Researcher: The target is zebrafish WD repeat domain-containing protein 83 (wdr83), and the site is a patch of loops and neighbouring strands.

Target sequence: MAFPQPRPQAPQLPQHLWRTVDCQQGAVRAVRFNADGNYLLTCGSDKSLKLWSVSRGTLLKTYSGHGYEVLDADGSYDNSQLCSCSSDKTVILWDVASGQVTRKLRGHAGKVNCVQFNEEATVMLSGSIDGTVRCWDTRSRRMEPIQILDESQDGISSLKVSEHELLTGSVDGRVRRYDLRMGQLQVDYIGSPITCVCFSRDGQCTLSSSLDSTVRLLDKSTGEMLGEYSGHVNKGYKLDCCLTDKDTHVLSCSEDGHVYYWDLVEGSLTLKLPVGKAVVQSLSFHPTEPRLLTSMEGRVQVWGAEPEDAAENES

Starting nanobody: QVQLVETGGGLVQPGGSLRLSCTASGFTFSTYWMNWVRQAPGKGLEWLSGISYSGGSTSYADSVKGRFTISRDNAKNTLYLQMNSLQPDDTAVYFCARDEIYGDSHLGYFDYWGQGTQVTVSS

Co-folded model of the target and the binder:
Amino acid sequence: MAFPQPRPQAPQLPQHLWRTVDCQQGAVRAVRFNADGNYLLTCGSDKSLKLWSVSRGTLLKTYSGHGYEVLDADGSYDNSQLCSCSSDKTVILWDVASGQVTRKLRGHAGKVNCVQFNEEATVMLSGSIDGTVRCWDTRSRRMEPIQILDESQDGISSLKVSEHELLTGSVDGRVRRYDLRMGQLQVDYIGSPITCVCFSRDGQCTLSSSLDSTVRLLDKSTGEMLGEYSGHVNKGYKLDCCLTDKDTHVLSCSEDGHVYYWDLVEGSLTLKLPVGKAVVQSLSFHPTEPRLLTSMEGRVQVWGAEPEDAAENES
Amino acid sequence: QVQLVETGGGLVQPGGSLRLSCTASGFTFSTYWMNWVRQAPGKGLEWLSGISYSGGSTSYADSVKGRFTISRDNAKNTLYLQMNSLQPDDTAVYFCARDEIYGDSHLGYFDYWGQGTQVTVSS
């Protein structure tokens, strides 16, 4: 009995459809897990933000207040607050329970493409096509940003916050990493407009997707390219990419209606998940379990690692 | 108050050329992808071309590829369409349109449109 098992097979990748949610929000521009993965947010072209239970697939609340499409959203670690950003050039801070707007923050000169809380939810960070990242104090009554980062030569398409670091992707083809504590900036040149950035779960790598239909993994400290993943289609849309819950695979949305999975280390295509016949615009991977959200047009789908009916085929 | 104003349309002989202009105001022109779209008499809207904020990325519908060239001058807040080798089936009202979604020039929803300029290729 002491045979070393083959490495526990990586949990099966989320490839089995568990749920389809028709959000009734027009096109869903972004789908996001909350911090604990029990809830999901949907950002609608109909100007609404919606909060849903992942396990039940039920609508919990609708947040109305943006004047144009909602482009991104995030939930605070304690589930008490949401932030969202929109083509109306604003960032909104919401009280989850009441649904009321706590703050409507202006100042960006163009569409706000991305928004995220820092880990403690004391700051919101927003990135806009105007080329700036703005930092907003969530507890202050002031309506002005506490910091504006304007190093980018073109629009900001994506941002992510991890501890004291801010990672940004820009249409100028550069990925920027700011150390907000030390005021340092590192720049990695990709050469194509960036559509999405993220950190690896262990914090040692950065991942970027770009309009050359390529996802790239870089060593955070050295800037060395560790992997390059292609075969999908990303030529004209702001598509999401991510890493799995255990940093075993790289995922990307695609304009061909699939989500692509590559082995992180080997770079080989592992799975081409058929989501549908339209652009898969957004995805979000569960923080700790092999569970994936996808959005395609007005539908969100929840994918799991095992089929729901695998044990029940007997009659 | 976003405004887009097209000029440069008119009557031209088959095989001729025209250059359309679209002057933008009321927004930061240099931060948006821009597009040209046309509508022939009795037909639906046809997307023709899109251009990134800097002009570094362009795309074209197959029907105009090689004949039409999109460009922009961000210092003048102006979008251009150079149209060569015009044929009678290019007769249409031509619109410039601001892209609602980053990078989605040929599949997206455009949030602001100009009034259009008429192009007529020889009776």
């Amino acid at each position: 009995m002491a045979f070393p098992q083959p490495r526990p097979q990586a949990p099966q990748l989320p490839q089995h459809l568990w749920r389809t949610v028709d959000c009734q929000q027009g096109a869903v521009r972004a789908v996001r897990f909350n911090a604990d993965g029990n809830y999901l947010l949907t950002c609608g072209s109909d100007k609404s933000l919606k909060l849903w239970s992942v396990s039940r697939g039920t609508l919990l609340k609708t947040y109305s207040g943006h004047g144009y499409e909602v482009l991104d959203a995030d939930g605070s670690y304690d589930n008490s607050q949401l932030c969202s950003c929109s083509s109306d050039k604003t960032v909104i801070l919401w009280d989850v329970a009441s649904g009321q707007v706590t703050r409507k923050l202006r100042g960006h000169a163009g569409k706000v493409n991305c928004v995220q809380f820092n880990e403690e939810a004391t700051v919101m960070l927003s990135g806009s096509i105007d080329g700036t990242v703005r930092c907003w104090d969530t507890r202050s009554r002031r309506m002005e940003p506490i910091q504006i980062l304007d190093e980018s030569q073109d629009g900001i398409s994506s941002l992510k916050v991890s501890e004291h670091e801010l990672l940004t992707g820009s249409v100028d083809g550069r990925v920027r990493r700011y150390d907000l504590r030390m005021g340092q900036l590192q720049v990695d040149y990709i050469g194509s407009p960036i559509t999405c950035v993220c950190f690896s779960r262990d914090g040692q790598c950065t991942l970027s997707s770009s309009l050359d239909s390529t996802v790239r993994l870089l060593d955070k400290s050295t800037g060395e390219m560790l992997g390059e993943y292609s075969g999908h289609v990303n030529k004209g849309y702001k598509l999401d990419c991510c890493l799995t819950d255990k940093d075993t695979h790289v995922l990307s949305c695609s304009e061909d209606g699939h989500v692509y999975y590559w082995d992180l280390v080997e770079g080989s295509l592992t799975l081409k998940l058929p989501v549908g016949k339209a652009v898969v615009q957004s995805l979000s991977f569960h923080p700790t379990e092999p569970r994936l959200l996808t959005s395609m047009e007005g539908r969100v789908q929840v994918w799991g690692a095992e089929p729901e009916d695998a044990a029940e085929n007997e009659s | 108050q976003v405004q887009l104003v097209e000029t440069g349309g008119g009557l031209v002989q088959p095989g001729g050329s025209l250059r359309l202009s679209c002057t933008a105001s009321g927004f930061t022109f240099s931060t948006y992808w821009m597009n040209w779209v046309r509508q022939a008499p009795g037909k639906g809207l046809e997307w023709l071309s899109g251009i990134s904020y800097s002009g570094g990325s362009t795309s074209y519908a197959d029907s105009v590829k090689g004949r039409f060239t999109i460009s922009r001058d961000n210092a003048k807040n102006t979008l251009y369409l150079q149209m060569n080798s015009l044929q009678p089936d290019d007769t249409a009202v031509y619109f410039c349109a601001r892209d609602e979604i980053y990078g989605d020039s040929h599949l997206g929803y455009f949030d602001y449109w100009g009034q259009g300029t008429q192009v007529t290729v020889s009776s």

Modeller: Structures and outcomes here are computed rather than measured, so read every binding effect as a prediction. Numbering is sequential along each chain, with no antibody scheme. The starting nanobody, our initial reference, cannot be placed confidently on the target.

Researcher: The first trial changes the binder's CDR3: Asp99 to Ser, Glu100 to Asp and Ile101 to Trp. What happens?

Modeller: Predicted affinity rises sharply, and this becomes the reference. Asp100 forms a salt bridge with target Lys111, while Trp101 rests against target Val171, Leu211, Tyr237 and Lys238, a plausible setting for a broad aromatic ring. Ser99 makes no consistent contact, but no substitution can be credited alone.

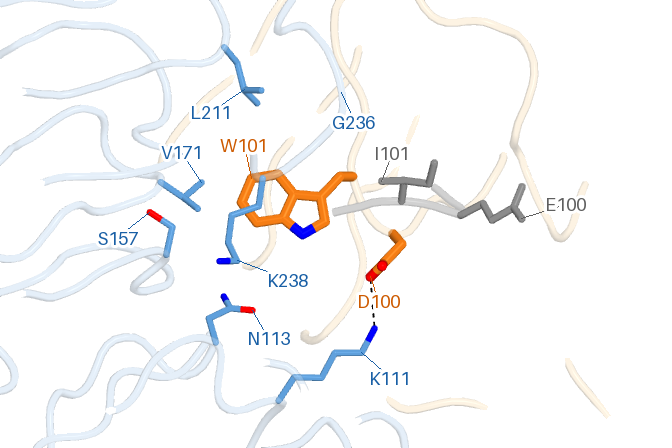
Ile101 to Trp and Glu100 to Asp (old side chains gray, new orange) near target Lys111, Val171 and Leu211 (blue), with the old binder laid onto the new pose. In every panel, a dashed line is a polar contact in that particular model; the discussion ignores those that don't recur across predictions.

Researcher: What about Trp33 to Met in CDR1, with Ser54 to His and Gly55 to Tyr in CDR2?

Modeller: That is a poorer predicted binder, so the reference stays. Trp33 lay against target Val171 and Pro193, and Ser54 hydrogen-bonded to target Gln153 and Asp154, the latter also grazed by Gly55. Now no reliable pose emerges, perhaps because the ring is lost or CDR2 is crowded.

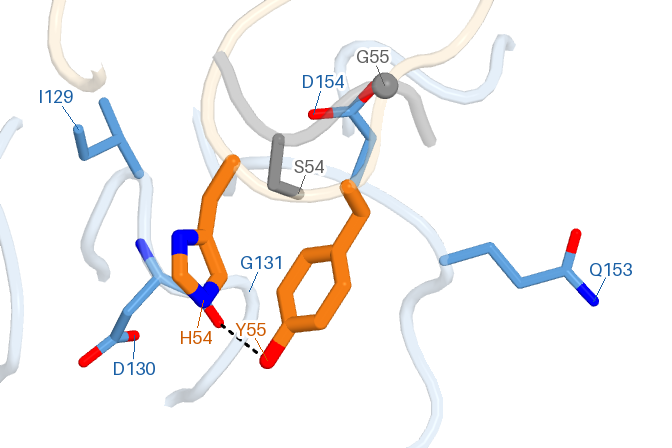
Gly55 to Tyr and Ser54 to His near target Gln153 and Asp154, with the old binder laid onto the new pose.

Researcher: And Ser52 to Tyr, Tyr53 to Glu and, in CDR3, His106 to Val?

Modeller: The calculation strongly disfavors them, and they are dropped. The pose becomes uncertain. In the reference, Ser52 hydrogen-bonds to target Asp154, and Tyr53 covers target Ile129, Asp154 and Val171, while His106 has no lasting contact. Extra bulk and negative charge beside that aspartate could both hurt.

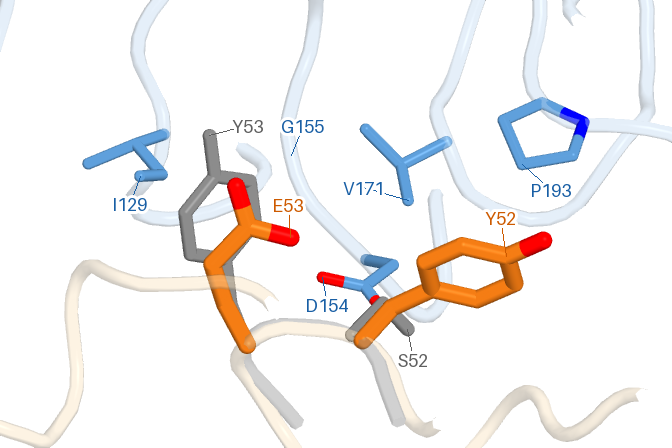
Tyr53 to Glu and Ser52 to Tyr beside target Ile129, Asp154 and Val171.

Researcher: How do Asp100 to Glu, Trp101 to Ile and His106 to Tyr fare?

Modeller: The modelled interaction probably gets weaker, so the reference holds. Glu100 keeps the salt bridge to target Lys111, and position 106 remains unengaged. Ile101 touches much the same surface as tryptophan but trades target Val171 for Gly236, so it may fill the space less well.

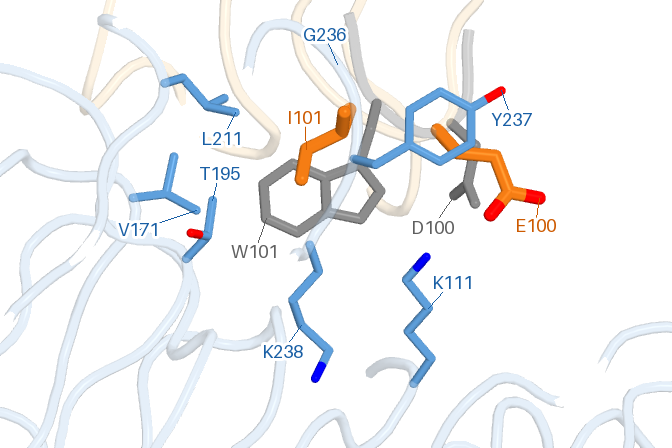
Trp101 to Ile and Asp100 to Glu with target Lys111, Val171 and Tyr237.

Researcher: Take Thr31 to Glu in CDR1, with Asp100 to Glu and Trp101 to Tyr.

Modeller: This is a better predicted binder and the new reference. Glu31 keeps threonine's contact with target Ile129 and adds a salt bridge to target Lys89, whereas Glu100 only brushes target Lys111. Tyr101 covers less than tryptophan but stays against target Tyr237 and hydrogen-bonds to target Arg29. The new polar pairings may outweigh the losses.

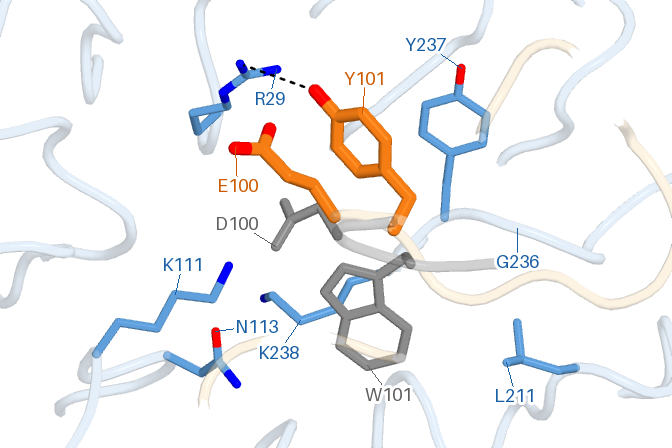
Trp101 to Tyr and Asp100 to Glu with target Arg29, Lys111 and Tyr237.

Researcher: What follows from Ser54 to Gly and Glu100 to Pro?

Modeller: Predicted affinity is about level, and neither is kept. Gly54 retains a backbone hydrogen bond to target Asp154 but loses serine's side-chain bonds, and Pro100 gives up only a marginal contact. Binder Glu31 loses its salt bridge, while binder Ser57 gains a hydrogen bond to the backbone of target Val171, which may partly compensate.

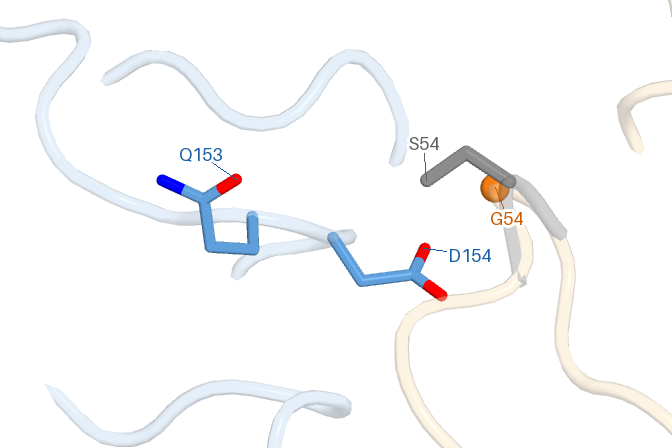
Ser54 to Gly beside target Gln153 and Asp154.

Researcher: And Glu31 to Thr, Tyr53 to Thr and Tyr101 to Ile?

Modeller: They are predicted to impair binding severely, so the reference stands. No dependable pose remains. The substitutions remove the charge paired with target Lys89, the ring over target Ile129 and Val171, and the ring reaching target Arg29 and Tyr237. Any of these losses could contribute.

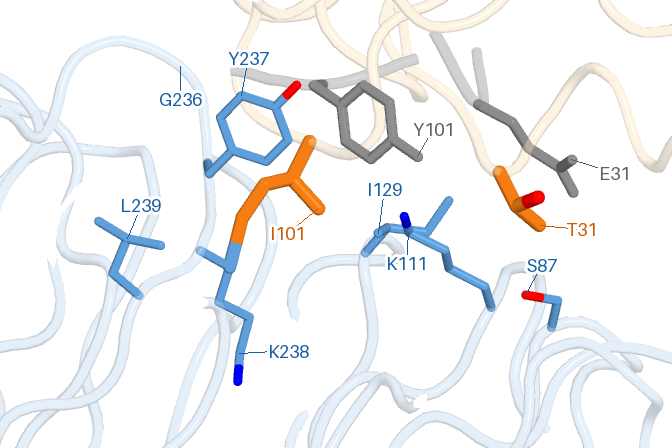
Tyr101 to Ile and Glu31 to Thr with target Ile129, Tyr237 and Lys238.

Researcher: Within CDR2, what do Tyr53 to His and Gly56 to Met do?

Modeller: Predicted affinity falls, and both are discarded. His53 still meets target Ile129 but no longer Asp154 or Val171. Met56 only skims the surface where glycine's backbone bonded to target Asp154. Binder Ser54 loses hydrogen bonds as Ser57 gains others, suggesting that the loop shifts into a less suitable fit.

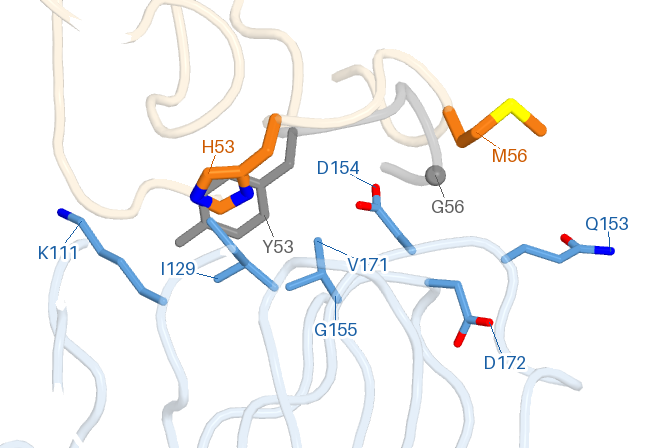
Tyr53 to His and Gly56 to Met near target Ile129, Asp154 and Val171.

Researcher: What about Gly56 to Ser, with Asp104 to Glu in CDR3?

Modeller: The modelled interaction gets slightly stronger, making this the reference. Ser56 keeps the backbone bond to target Asp154, adds one through its hydroxyl and nestles against target Asp172. Where Asp104 hardly reached target Lys235, Glu104 bonds backbone to backbone with Lys235 and Gly236. A small hydrogen-bond donor plausibly suits the acidic patch, though either substitution could supply the gain.

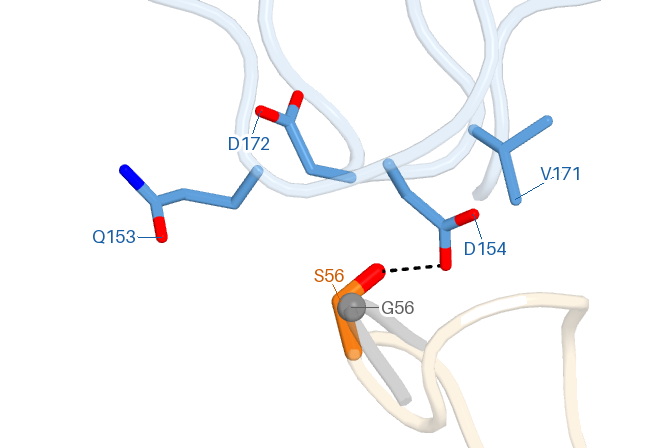
Gly56 to Ser beside target Asp154 and Asp172.

Researcher: How does Glu31 to Thr with Glu100 to Pro come out?

Modeller: It is a far poorer predicted binder and is not adopted. The model no longer settles on a pose. Glu100 had no stable contact, whereas Glu31 paired with target Lys89. Since Pro100 was tolerated earlier, losing Glu31 is the likelier cause, but earlier designs docked with Thr31, so the combination may matter.

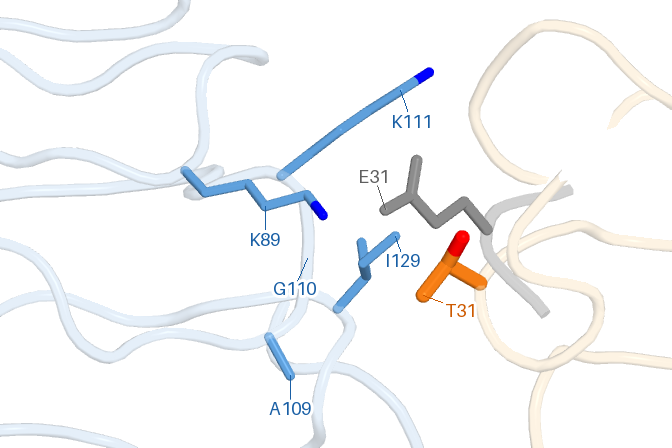
Glu31 to Thr near target Lys89 and Ile129.

Researcher: And Ser56 to Thr with Gly103 to Trp?

Modeller: Predicted binding is essentially unchanged, as is the reference. Thr56 preserves the hydrogen bonds to target Asp154. Gly103 made only glancing contact, while Trp103 spreads across target residues including Val171, Leu211 and Tyr237. Binder Ser54 loses its side-chain hydrogen bonds, however, which may offset the added packing.

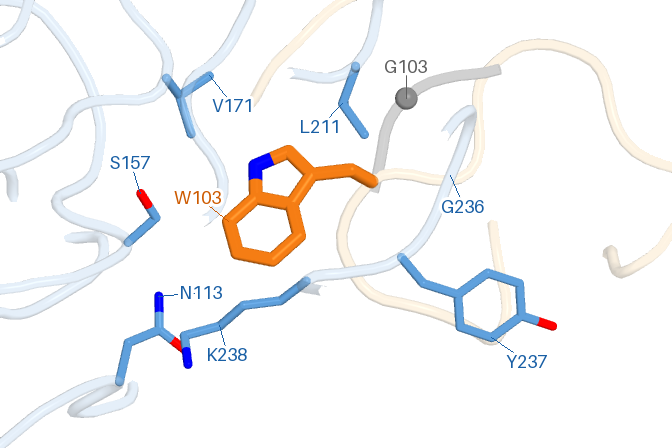
Gly103 to Trp among target Val171, Leu211 and Tyr237.

Researcher: Suppose Gly103 to Trp comes with Ser105 to Leu.

Modeller: That pair is disfavored by the calculation and left behind. Here Trp103 reaches only target Pro193 and Leu211, and Leu105, like serine, scarcely meets the target. Binder Glu100 regains its salt bridge, but Ser54, Ser56 and Ser57 lose packing. Bulk in CDR3 may be unsettling CDR2.

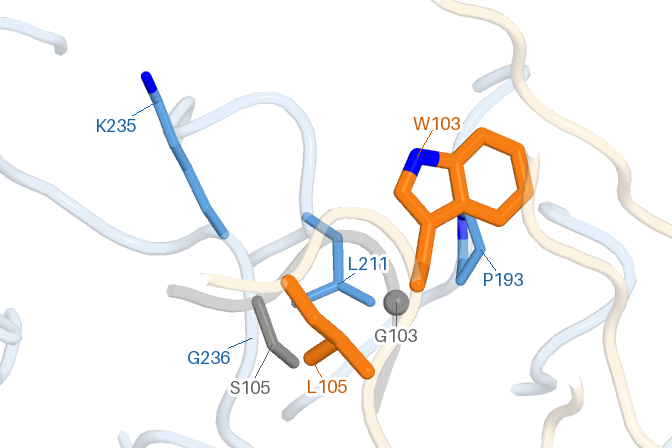
Gly103 to Trp and Ser105 to Leu near target Pro193, Leu211 and Gly236.

Researcher: What does Ser52 to His do alone?

Modeller: Predicted affinity falls steeply, so serine stays. Its hydroxyl bonded to target Asp154, and with histidine the binder has no convincing placement. This trial isolates the position: a ring probably cannot fit there, consistent with the earlier tyrosine variant.

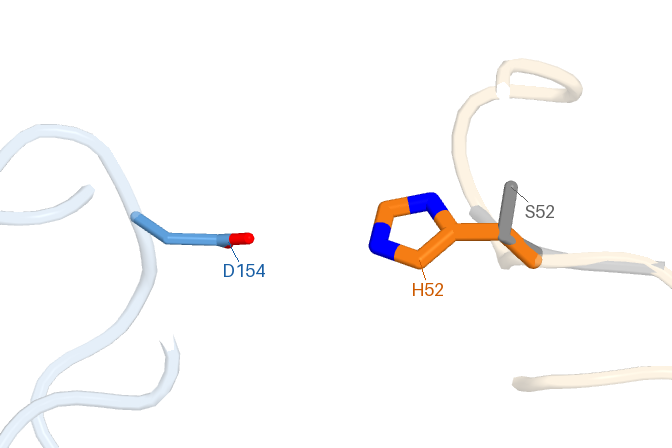
Ser52 to His beside target Asp154, with the old binder laid onto the new pose.

Researcher: And Glu104 to Tyr?

Modeller: The calculation shows no real preference, so Glu104 remains. Tyr104 exchanges the backbone bonds to target Lys235 and Gly236 for packing against target Pro193. Binder Tyr101 gains contacts while Tyr102 and Tyr109 lose hydrogen bonds, apparently an even trade.

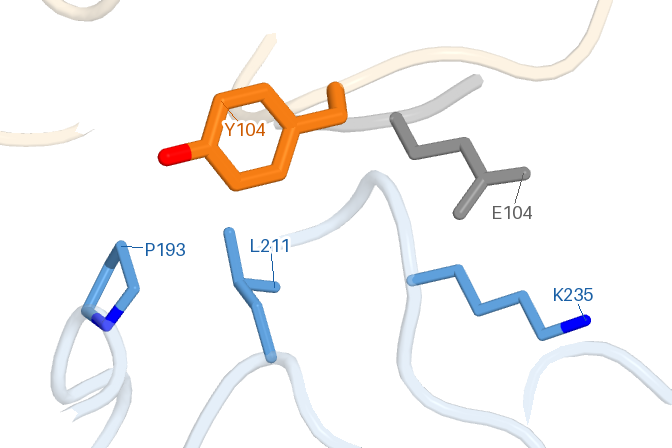
Glu104 to Tyr near target Pro193 and Lys235.

Researcher: Which design is best overall?

Modeller: The one from the ninth trial, a far better predicted binder than the start, with a moderately confident interface. It carries Thr31 to Glu, Gly56 to Ser, Asp99 to Ser, Ile101 to Tyr and Asp104 to Glu.

Final sequence: QVQLVETGGGLVQPGGSLRLSCTASGFTFSEYWMNWVRQAPGKGLEWLSGISYSGSSTSYADSVKGRFTISRDNAKNTLYLQMNSLQPDDTAVYFCARSEYYGESHLGYFDYWGQGTQVTVSS

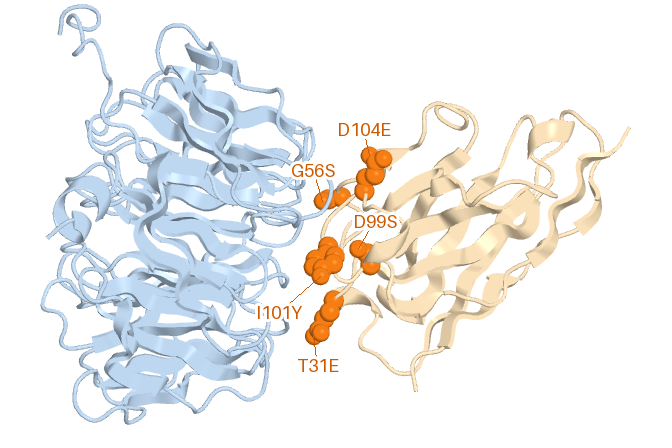
The final complex, with the target pale blue, the binder pale orange and side chains that differ from the start as orange spheres.

Researcher: What does this target want from a binder?

Modeller: The predictions favor small hydroxyl side chains around target Asp154, most clearly binder Ser52, with serine or threonine at 56 and more latitude for glycine at 54. They favor aromatic Trp33 and Tyr53 on the hydrophobic surface around target Val171, and acidic Glu31 facing target Lys89. In CDR3, Tyr101, Tyr102 and Tyr109 gather around target Tyr237, while position 104 accepts glutamate or tyrosine.

Most of this is inferred from grouped substitutions, and binder Tyr102 and Tyr109 are never varied. The predictions argue against bulky residues at 52 and probably 54 to 56, against replacing Tyr53 or Glu31, and against assuming that more packing from CDR3 means tighter binding.